Shaping a minibinder against a chorismate mutase

The surface this binder covers on the chorismate mutase from Parachlamydiaceae is mostly helical, with a tyrosine and several aliphatic side chains lying among arginines and lysines. Every structure and outcome described here is a computational prediction, and none has been tested in the laboratory.

Target sequence: MDRINNEILSLLTERTAYVKRAGDLKSRTTKIADDRQRVSDQEKKIIDKSIELELPTEISIPAFRAIMETSIKFQQGYIDQLTFQ

Starting minibinder, 66 residues: SRRERHDRAAEIGKTIKRAMPHASPSEQENALRSAVLAAMGGEFESEEELQQILDEVFLDVIAPDA

Here is the predicted structure of the unmutated complex.
């Protein structure tokens, strides 16, 4: 169990690298961290992949909603830091 | 046109995404820039336009979910 949890954390670390870089780029444009269309599109992908992998959506949907919501908040804070410099 | 340059860079971005599924964001950005310059060098009106288009392609094509 510890091995699997550590692998999940490692994948979240990789995902967060993209979130940080996207935040850096959004700070140089007029884009904001919260993009409702992107969130909706990603949720559709998570549902489809969950079905393919036979992962119950009762697990995947709330888990990825949490990941997306915290990533958006983190990214917006990151954008705000860069904008004040 | 600027739209045409964007669309061509976006096609290159799709290729980078498919070719480098395990690369870091930095590696994908470096590859994107190199490929766009090789294919389209000199077509951009400024370095600012080039960088703006590369940023747009990263956000919209390479990492649309981020």
């Amino acid at each position: 169990m510890d091995r699997i949890n550590n692998e999940i954390l490692s994948l979240l670390t990789e995902r967060t690298a993209y979130v940080k870089r996207a935040g850096d780029l959004k700070s140089r444009t007029t884009k904001i961290a919260d993009d409702r269309q992107r969130v909706s599109d990603q949720e559709k992908k998570i549902i489809d992949k969950s079905i393919e992998l036979e992962l119950p959506t009762e697990i995947s949907i709330p888990a990825f909603r949490a990941i997306m919501e915290t990533s958006i908040k983190f990214q917006q804070g990151y954008i705000d830091q860069l904008t004040f410099q | 046109s600027r739209r045409e340059r964007h669309d061509r860079a976006a096609e290159i971005g799709k290729t980078i995404k498919r070719a480098m599924p395990h690369a870091s964001p930095s590696e994908q950005e470096n590859a994107l820039r190199s490929a766009v310059l090789a294919a389209m060098g000199g077509e951009f009106e400024s370095e600012e336009e080039l960088q703006q288009i590369l940023d747009e392609v990263f956000l919209d094509v390479i990492a649309p979910d981020a």

The binder meets the target with its second and third helices, the loop before helix 2 and its C-terminal tail. Each step mutates the working design, meaning the best binder so far, and is compared with it. Mutations carry forward only when the variant is superior.

Binder Leu59, in helix 3, lies against target Ala22, Leu25 and Lys26. What does L59S do?

Result: It is predicted to impair binding. The binder can no longer be placed reliably, probably because serine is too small and polar to cover this patch as leucine does.

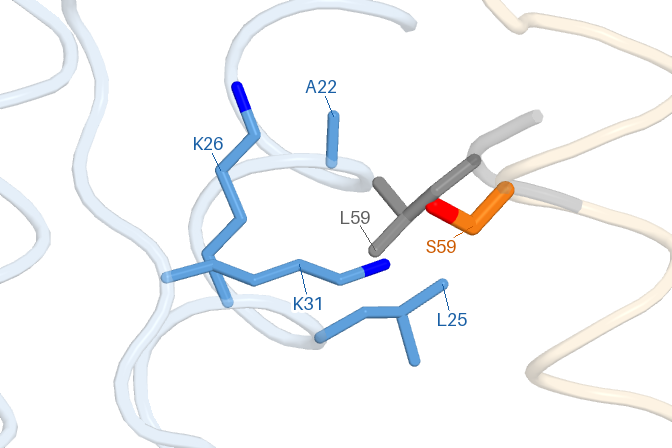
L59S beside target Ala22, Leu25, Lys26 and Lys31, with the old side chain gray, the new one orange and target residues blue. Each close-up shows one of several predicted models, with close polar atoms joined by dashes; the text counts only contacts that most of the models share.

Binder Glu29, in helix 2, pairs with target Arg21. How does E29D fare?

Result: The score is essentially unchanged. The shorter acid keeps both the packing and the salt bridge, although binder Asp60 loses its bridge to target Arg38.

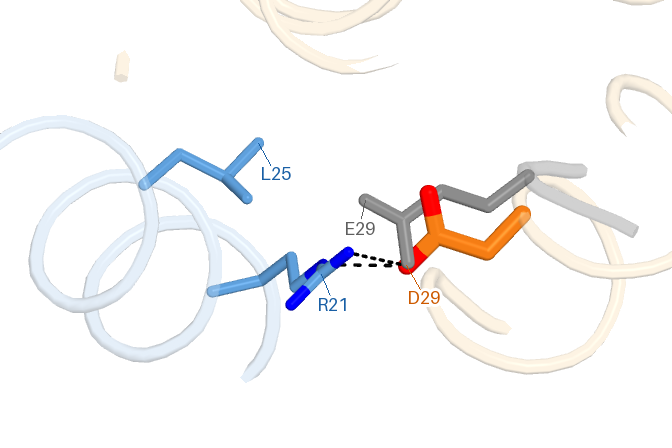
E29D with target Arg21 and Leu25.

What happens when S24F+A66L enlarges a loop residue and the tip of the tail?

Result: The pair is computed to be unfavorable, and no dependable pose emerges. In the working design, binder Ser24 only grazes target Tyr18, while binder Ala66 rests on target Tyr18 and Val19. Crowding is plausible, but either mutation could be responsible.

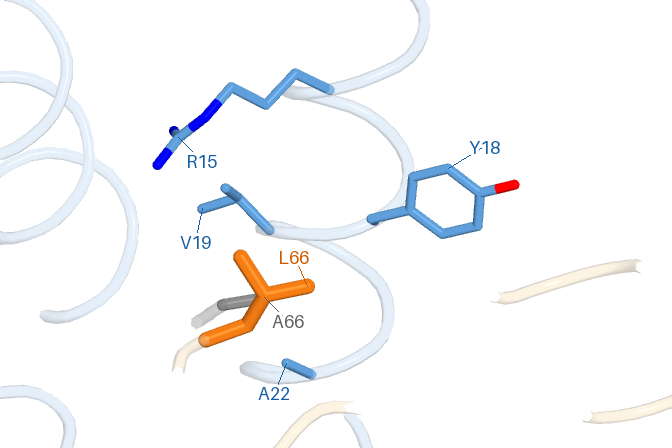
A66L with target Arg15, Tyr18, Val19 and Ala22.

What comes of F58V, which exchanges a ring in helix 3 for a branched side chain?

Result: It is predicted to destabilize the complex, leaving the binder's placement uncertain. Binder Phe58 spans target Tyr18, Arg21 and Leu25, a reach that valine presumably cannot match.

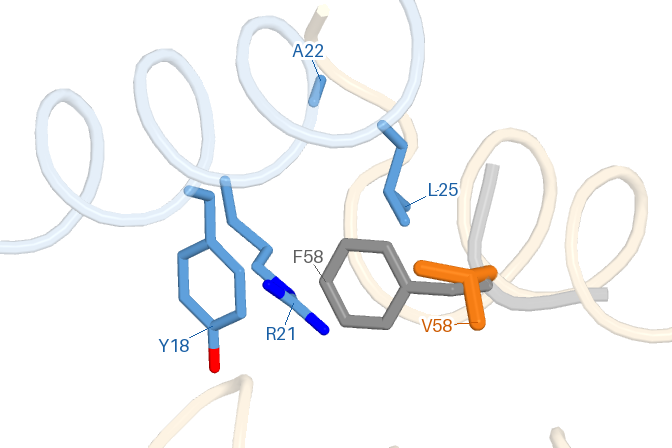
F58V among target Tyr18, Arg21, Ala22 and Leu25.

L59E puts an acid near target Lys26 and Lys31. How does it compare with leucine?

Result: Glutamate is inferior by the score and gives no trustworthy pose. Together with the serine variant, this suggests that the position needs nonpolar packing despite the positive charges nearby.

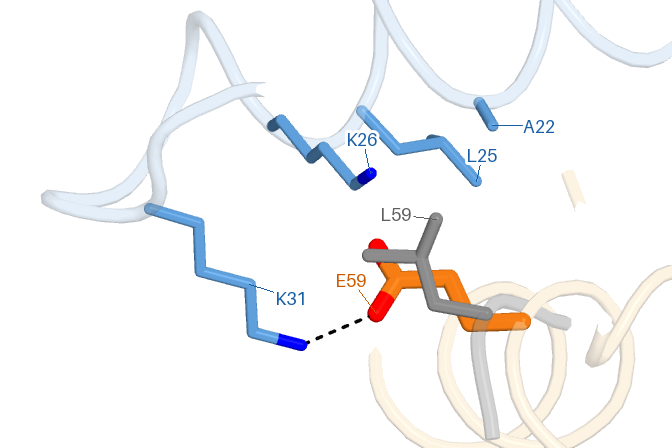
L59E with target Ala22, Leu25, Lys26 and Lys31.

What about Q28E+E48L, adding a charge in helix 2 and removing one in helix 3?

Result: The combination is computed to be neutral. Binder Glu28 touches and hydrogen-bonds to target Tyr18 as glutamine does, and binder position 48 has no lasting target contact in either form.

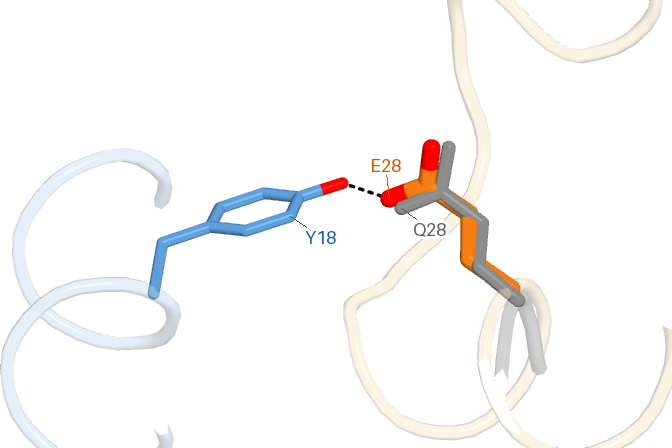
Q28E next to target Tyr18.

In the tail, binder Asp65 forms a salt bridge with target Lys45. What follows from D65F?

Result: It is predicted to improve binding and enters the working design. Binder Phe65 keeps the contact with target Gln42 and adds packing against target Arg15 and Tyr18. The surface covered by the ring apparently outweighs losing both the Lys45 bridge and the one between binder Asp60 and target Arg38.

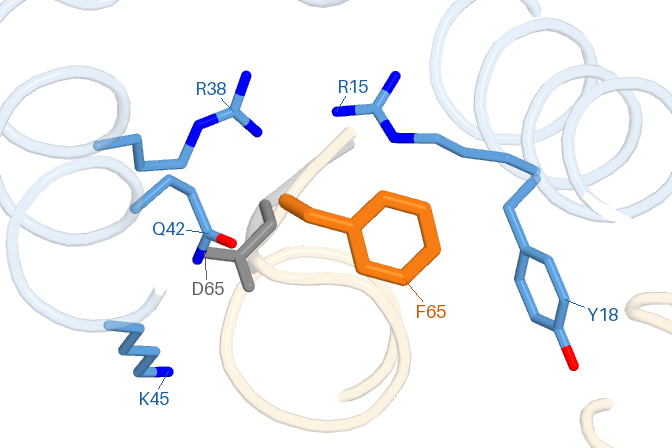
D65F with target Arg15, Tyr18, Arg38, Gln42 and Lys45.

How does the complex respond to D55E+A63V, modest enlargements in helix 3 and the tail?

Result: The step is computed to be strongly unfavorable, with no reliable pose. Beforehand, binder Asp55 touches target Leu25 and pairs with target Arg28, and binder Ala63 sits against target Tyr18. Valine may not fit there, though its effect is not isolated.

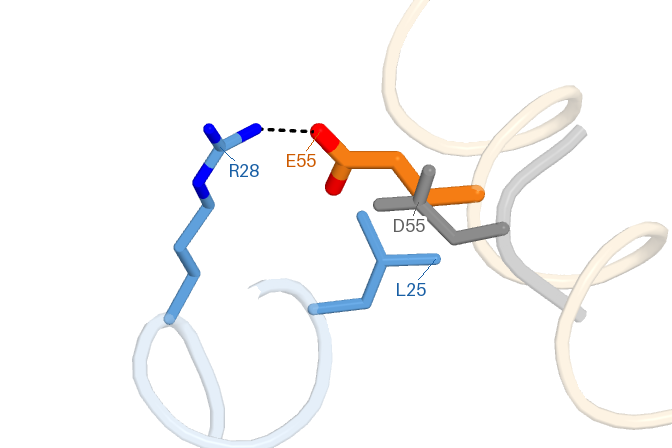
D55E with target Leu25 and Arg28.

What is the effect of an aromatic ring early in helix 2, as in P25Y?

Result: Predicted binding is impaired, and the pose becomes uncertain. Binder Pro25 nestles against target Ala17, Tyr18 and Arg21, where tyrosine may be too bulky.

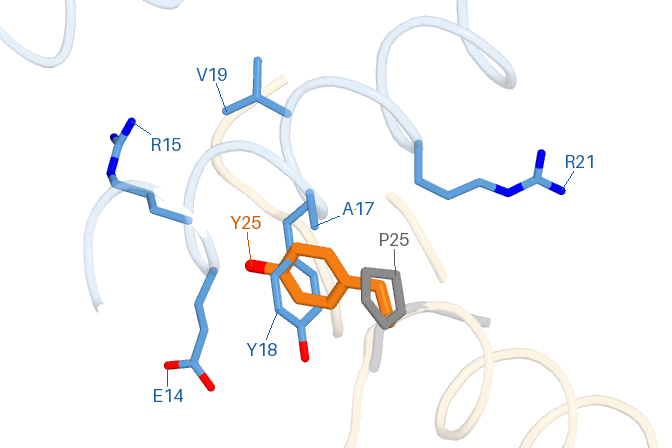
P25Y laid onto the earlier design's pose, with target Glu14, Arg15, Ala17, Tyr18, Val19 and Arg21.

The backbone of binder Ala23, in the loop, hydrogen-bonds to target Tyr18. What does A23H change?

Result: The two designs are about level by the score. Binder His23 makes no steady contact, Gln28 loses its hydrogen bond to target Tyr18, and binder Pro25 leaves target Ala17 and Arg21. New hydrogen bonding from binder Ser26 to that tyrosine may compensate.

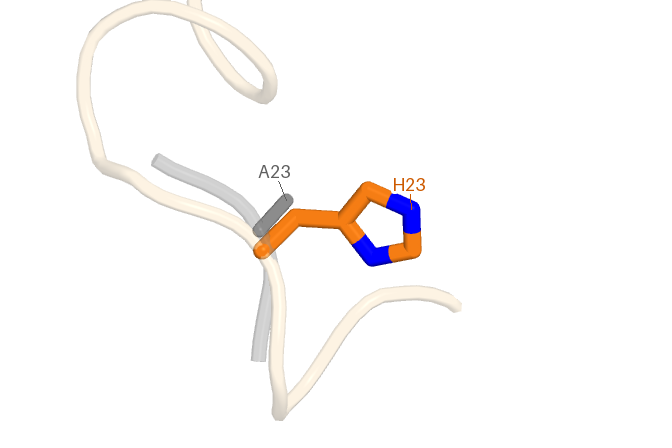
A23H, with the old binder laid onto the new pose.

How does E29D behave now that the binder carries Phe65?

Result: Predicted binding again stays about the same. Binder Asp29 keeps the salt bridge to target Arg21 but not the packing, while target Arg38 gains bonds to binder Asp60 and the Leu59 backbone.

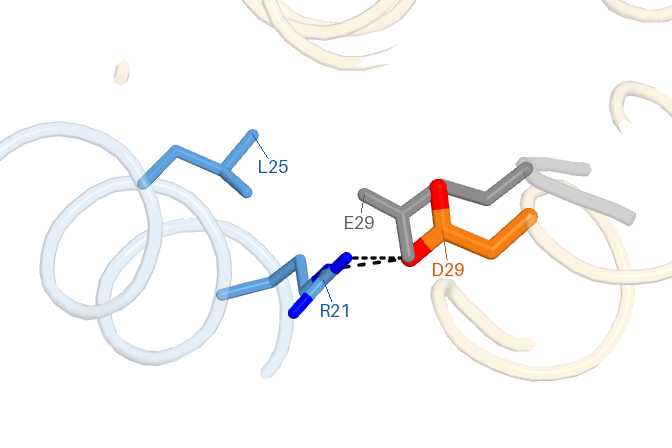
E29D beside target Arg21 and Leu25.

Binder Gln28 and Phe58 both touch target Tyr18. Where does Q28L+F58Y lead?

Result: The variant is inferior by the score. Binder Leu28 still touches that tyrosine but loses the hydrogen bond, and binder Tyr58 retains only target Arg21 and Leu25. Binder Asp55 also leaves target Leu25. New bonds from binder Leu59 and Asp60 to target Arg38 seem insufficient to offset this, and neither mutation can be singled out.

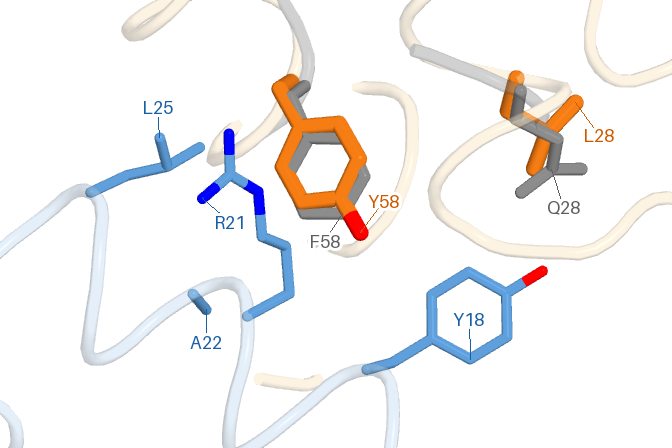
Q28L+F58Y with target Tyr18, Arg21, Ala22 and Leu25.

What if the shorter acid is combined with a longer tail residue, in E29D+A63M?

Result: The pair is predicted to destabilize the complex severely, and the binder finds no convincing position. Since E29D alone is neutral, the likely cause is methionine, perhaps too large for the place binder Ala63 occupies against target Tyr18.

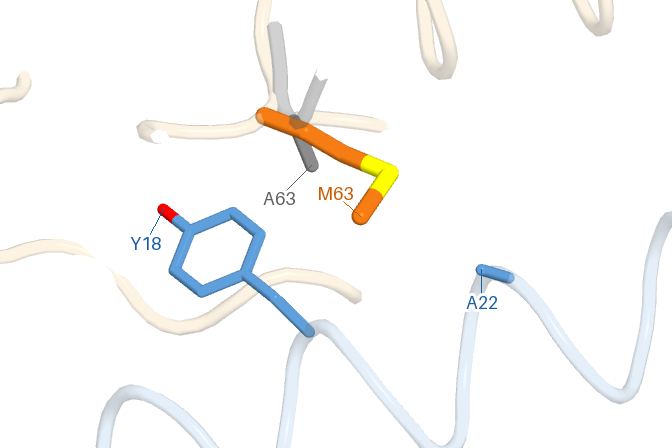
A63M with target Tyr18 and Ala22.

What does removing a charge from helix 3 with D55N do?

Result: It makes little computed difference. Binder Asn55 stays on target Leu25 without the salt bridge to target Arg28, so that charge looks dispensable. Binder Ser26 replaces Ala23 in bonding to target Tyr18, and binder Pro25 loses some packing.

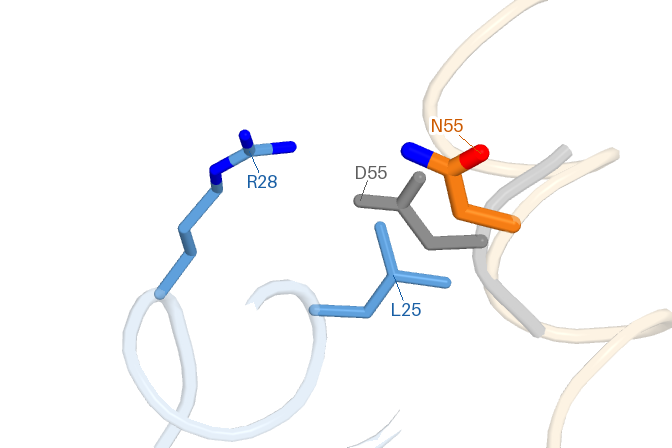
D55N near target Leu25 and Arg28.

How does trimming the helix 2 glutamine with Q28A turn out?

Result: It is predicted to improve binding greatly and joins the working design. Binder Ala28 gives up the hydrogen bond to target Tyr18 but still touches it. That tyrosine gains a bond to the backbone of binder Ser24 and loses contact with binder Ala66. A smaller side chain may let it settle against the loop.

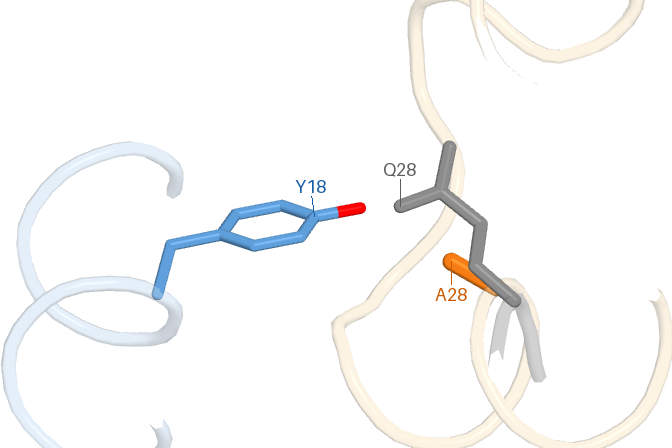
Q28A beside target Tyr18.

What happens when S24T adds a methyl group to that loop?

Result: The mutation is computed to be neutral. Binder Thr24 bonds to target Tyr18 through its backbone just as serine does, which may be why the methyl matters little.

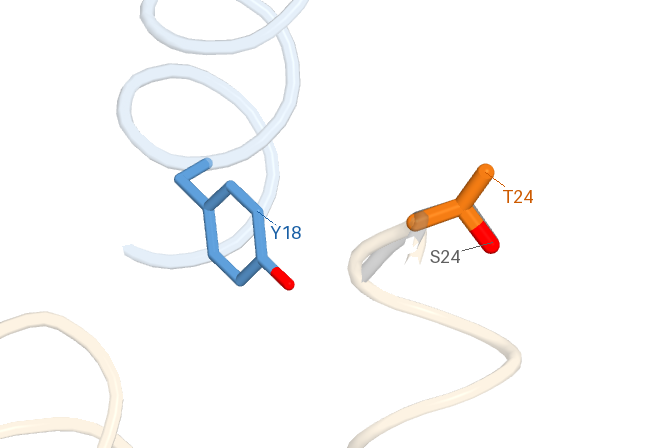
S24T with target Tyr18.

And what of removing the neighboring methyl group, with A23G?

Result: This is computed to be unfavorable. The backbone bond to target Tyr18 survives, but binder Ala63 loses that tyrosine and binder Ala66 loses its bond to target Gln75. Glycine may loosen the loop, though the local contacts do not explain the changes in the tail.

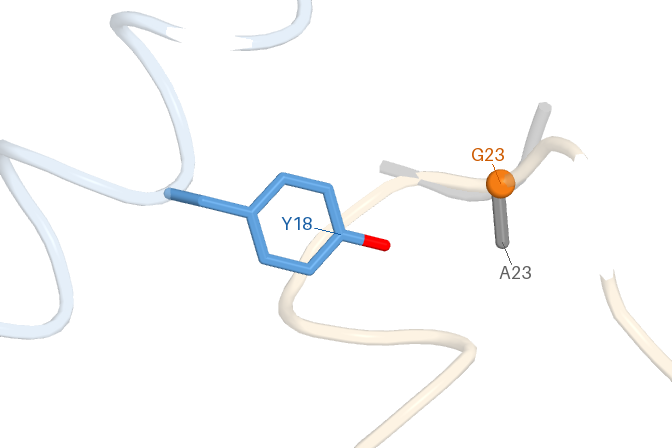
A23G next to target Tyr18.

Neither binder Lys17, in helix 1, nor Asp60, in helix 3, now contacts the target steadily. What does K17P+D60N do?

Result: The pair is predicted to stabilize the complex, and both mutations are kept. Binder Asn60 hydrogen-bonds to target Arg38, while binder Pro17 makes no lasting contact. The new bond may help, but proline could also reshape helix 1, so the credit cannot be divided.

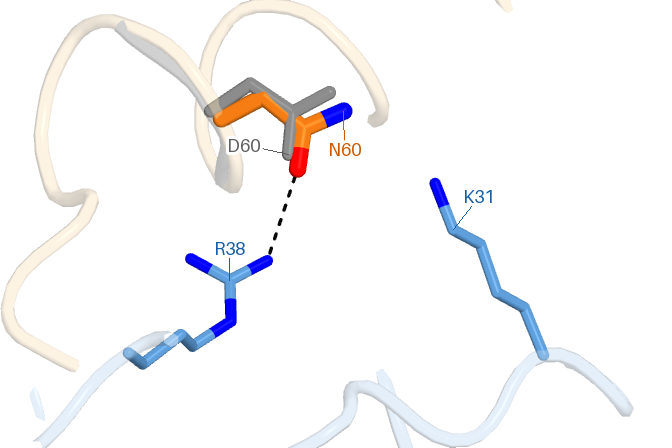
D60N with target Lys31 and Arg38.

The best design overall carries K17P+Q28A+D60N+D65F. It is far superior to the start by the score, and its interface is predicted with confidence.

Final sequence: SRRERHDRAAEIGKTIPRAMPHASPSEAENALRSAVLAAMGGEFESEEELQQILDEVFLNVIAPFA

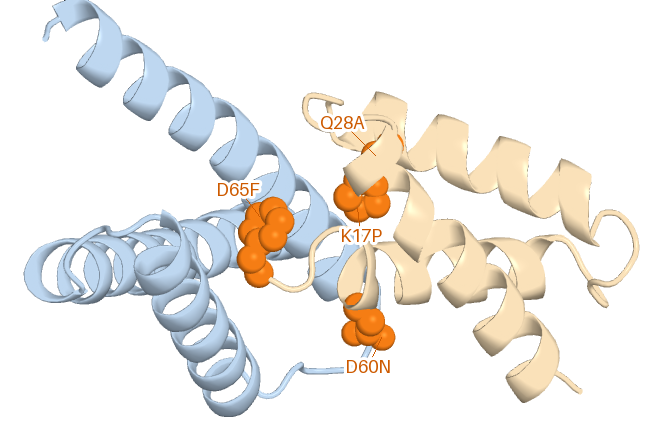
The whole final complex, target pale blue and binder pale orange, with side chains that differ from the start as orange spheres.

The predictions favor a binder that surrounds target Tyr18 with nonpolar side chains and backbone hydrogen bonds. On the binder, that means compact Pro25, Ala28 and Ala63, aromatic Phe58 and Phe65, and a loop offering the backbone of residues 23 and 24. Binder Leu59 covers target Ala22, Leu25 and Lys26, and binder Ala66 rests on target Val19. Either acid at binder position 29 serves target Arg21, and binder Asn60, favored together with Pro17, meets target Arg38.

The changes to avoid in the binder, by these predictions, are polar residues at 59, a small side chain at 58, glycine at 23, and bulk at 25 and probably 63. Although the target surface is rich in positive charge, well-fitted packing appears to count for more than keeping every salt bridge.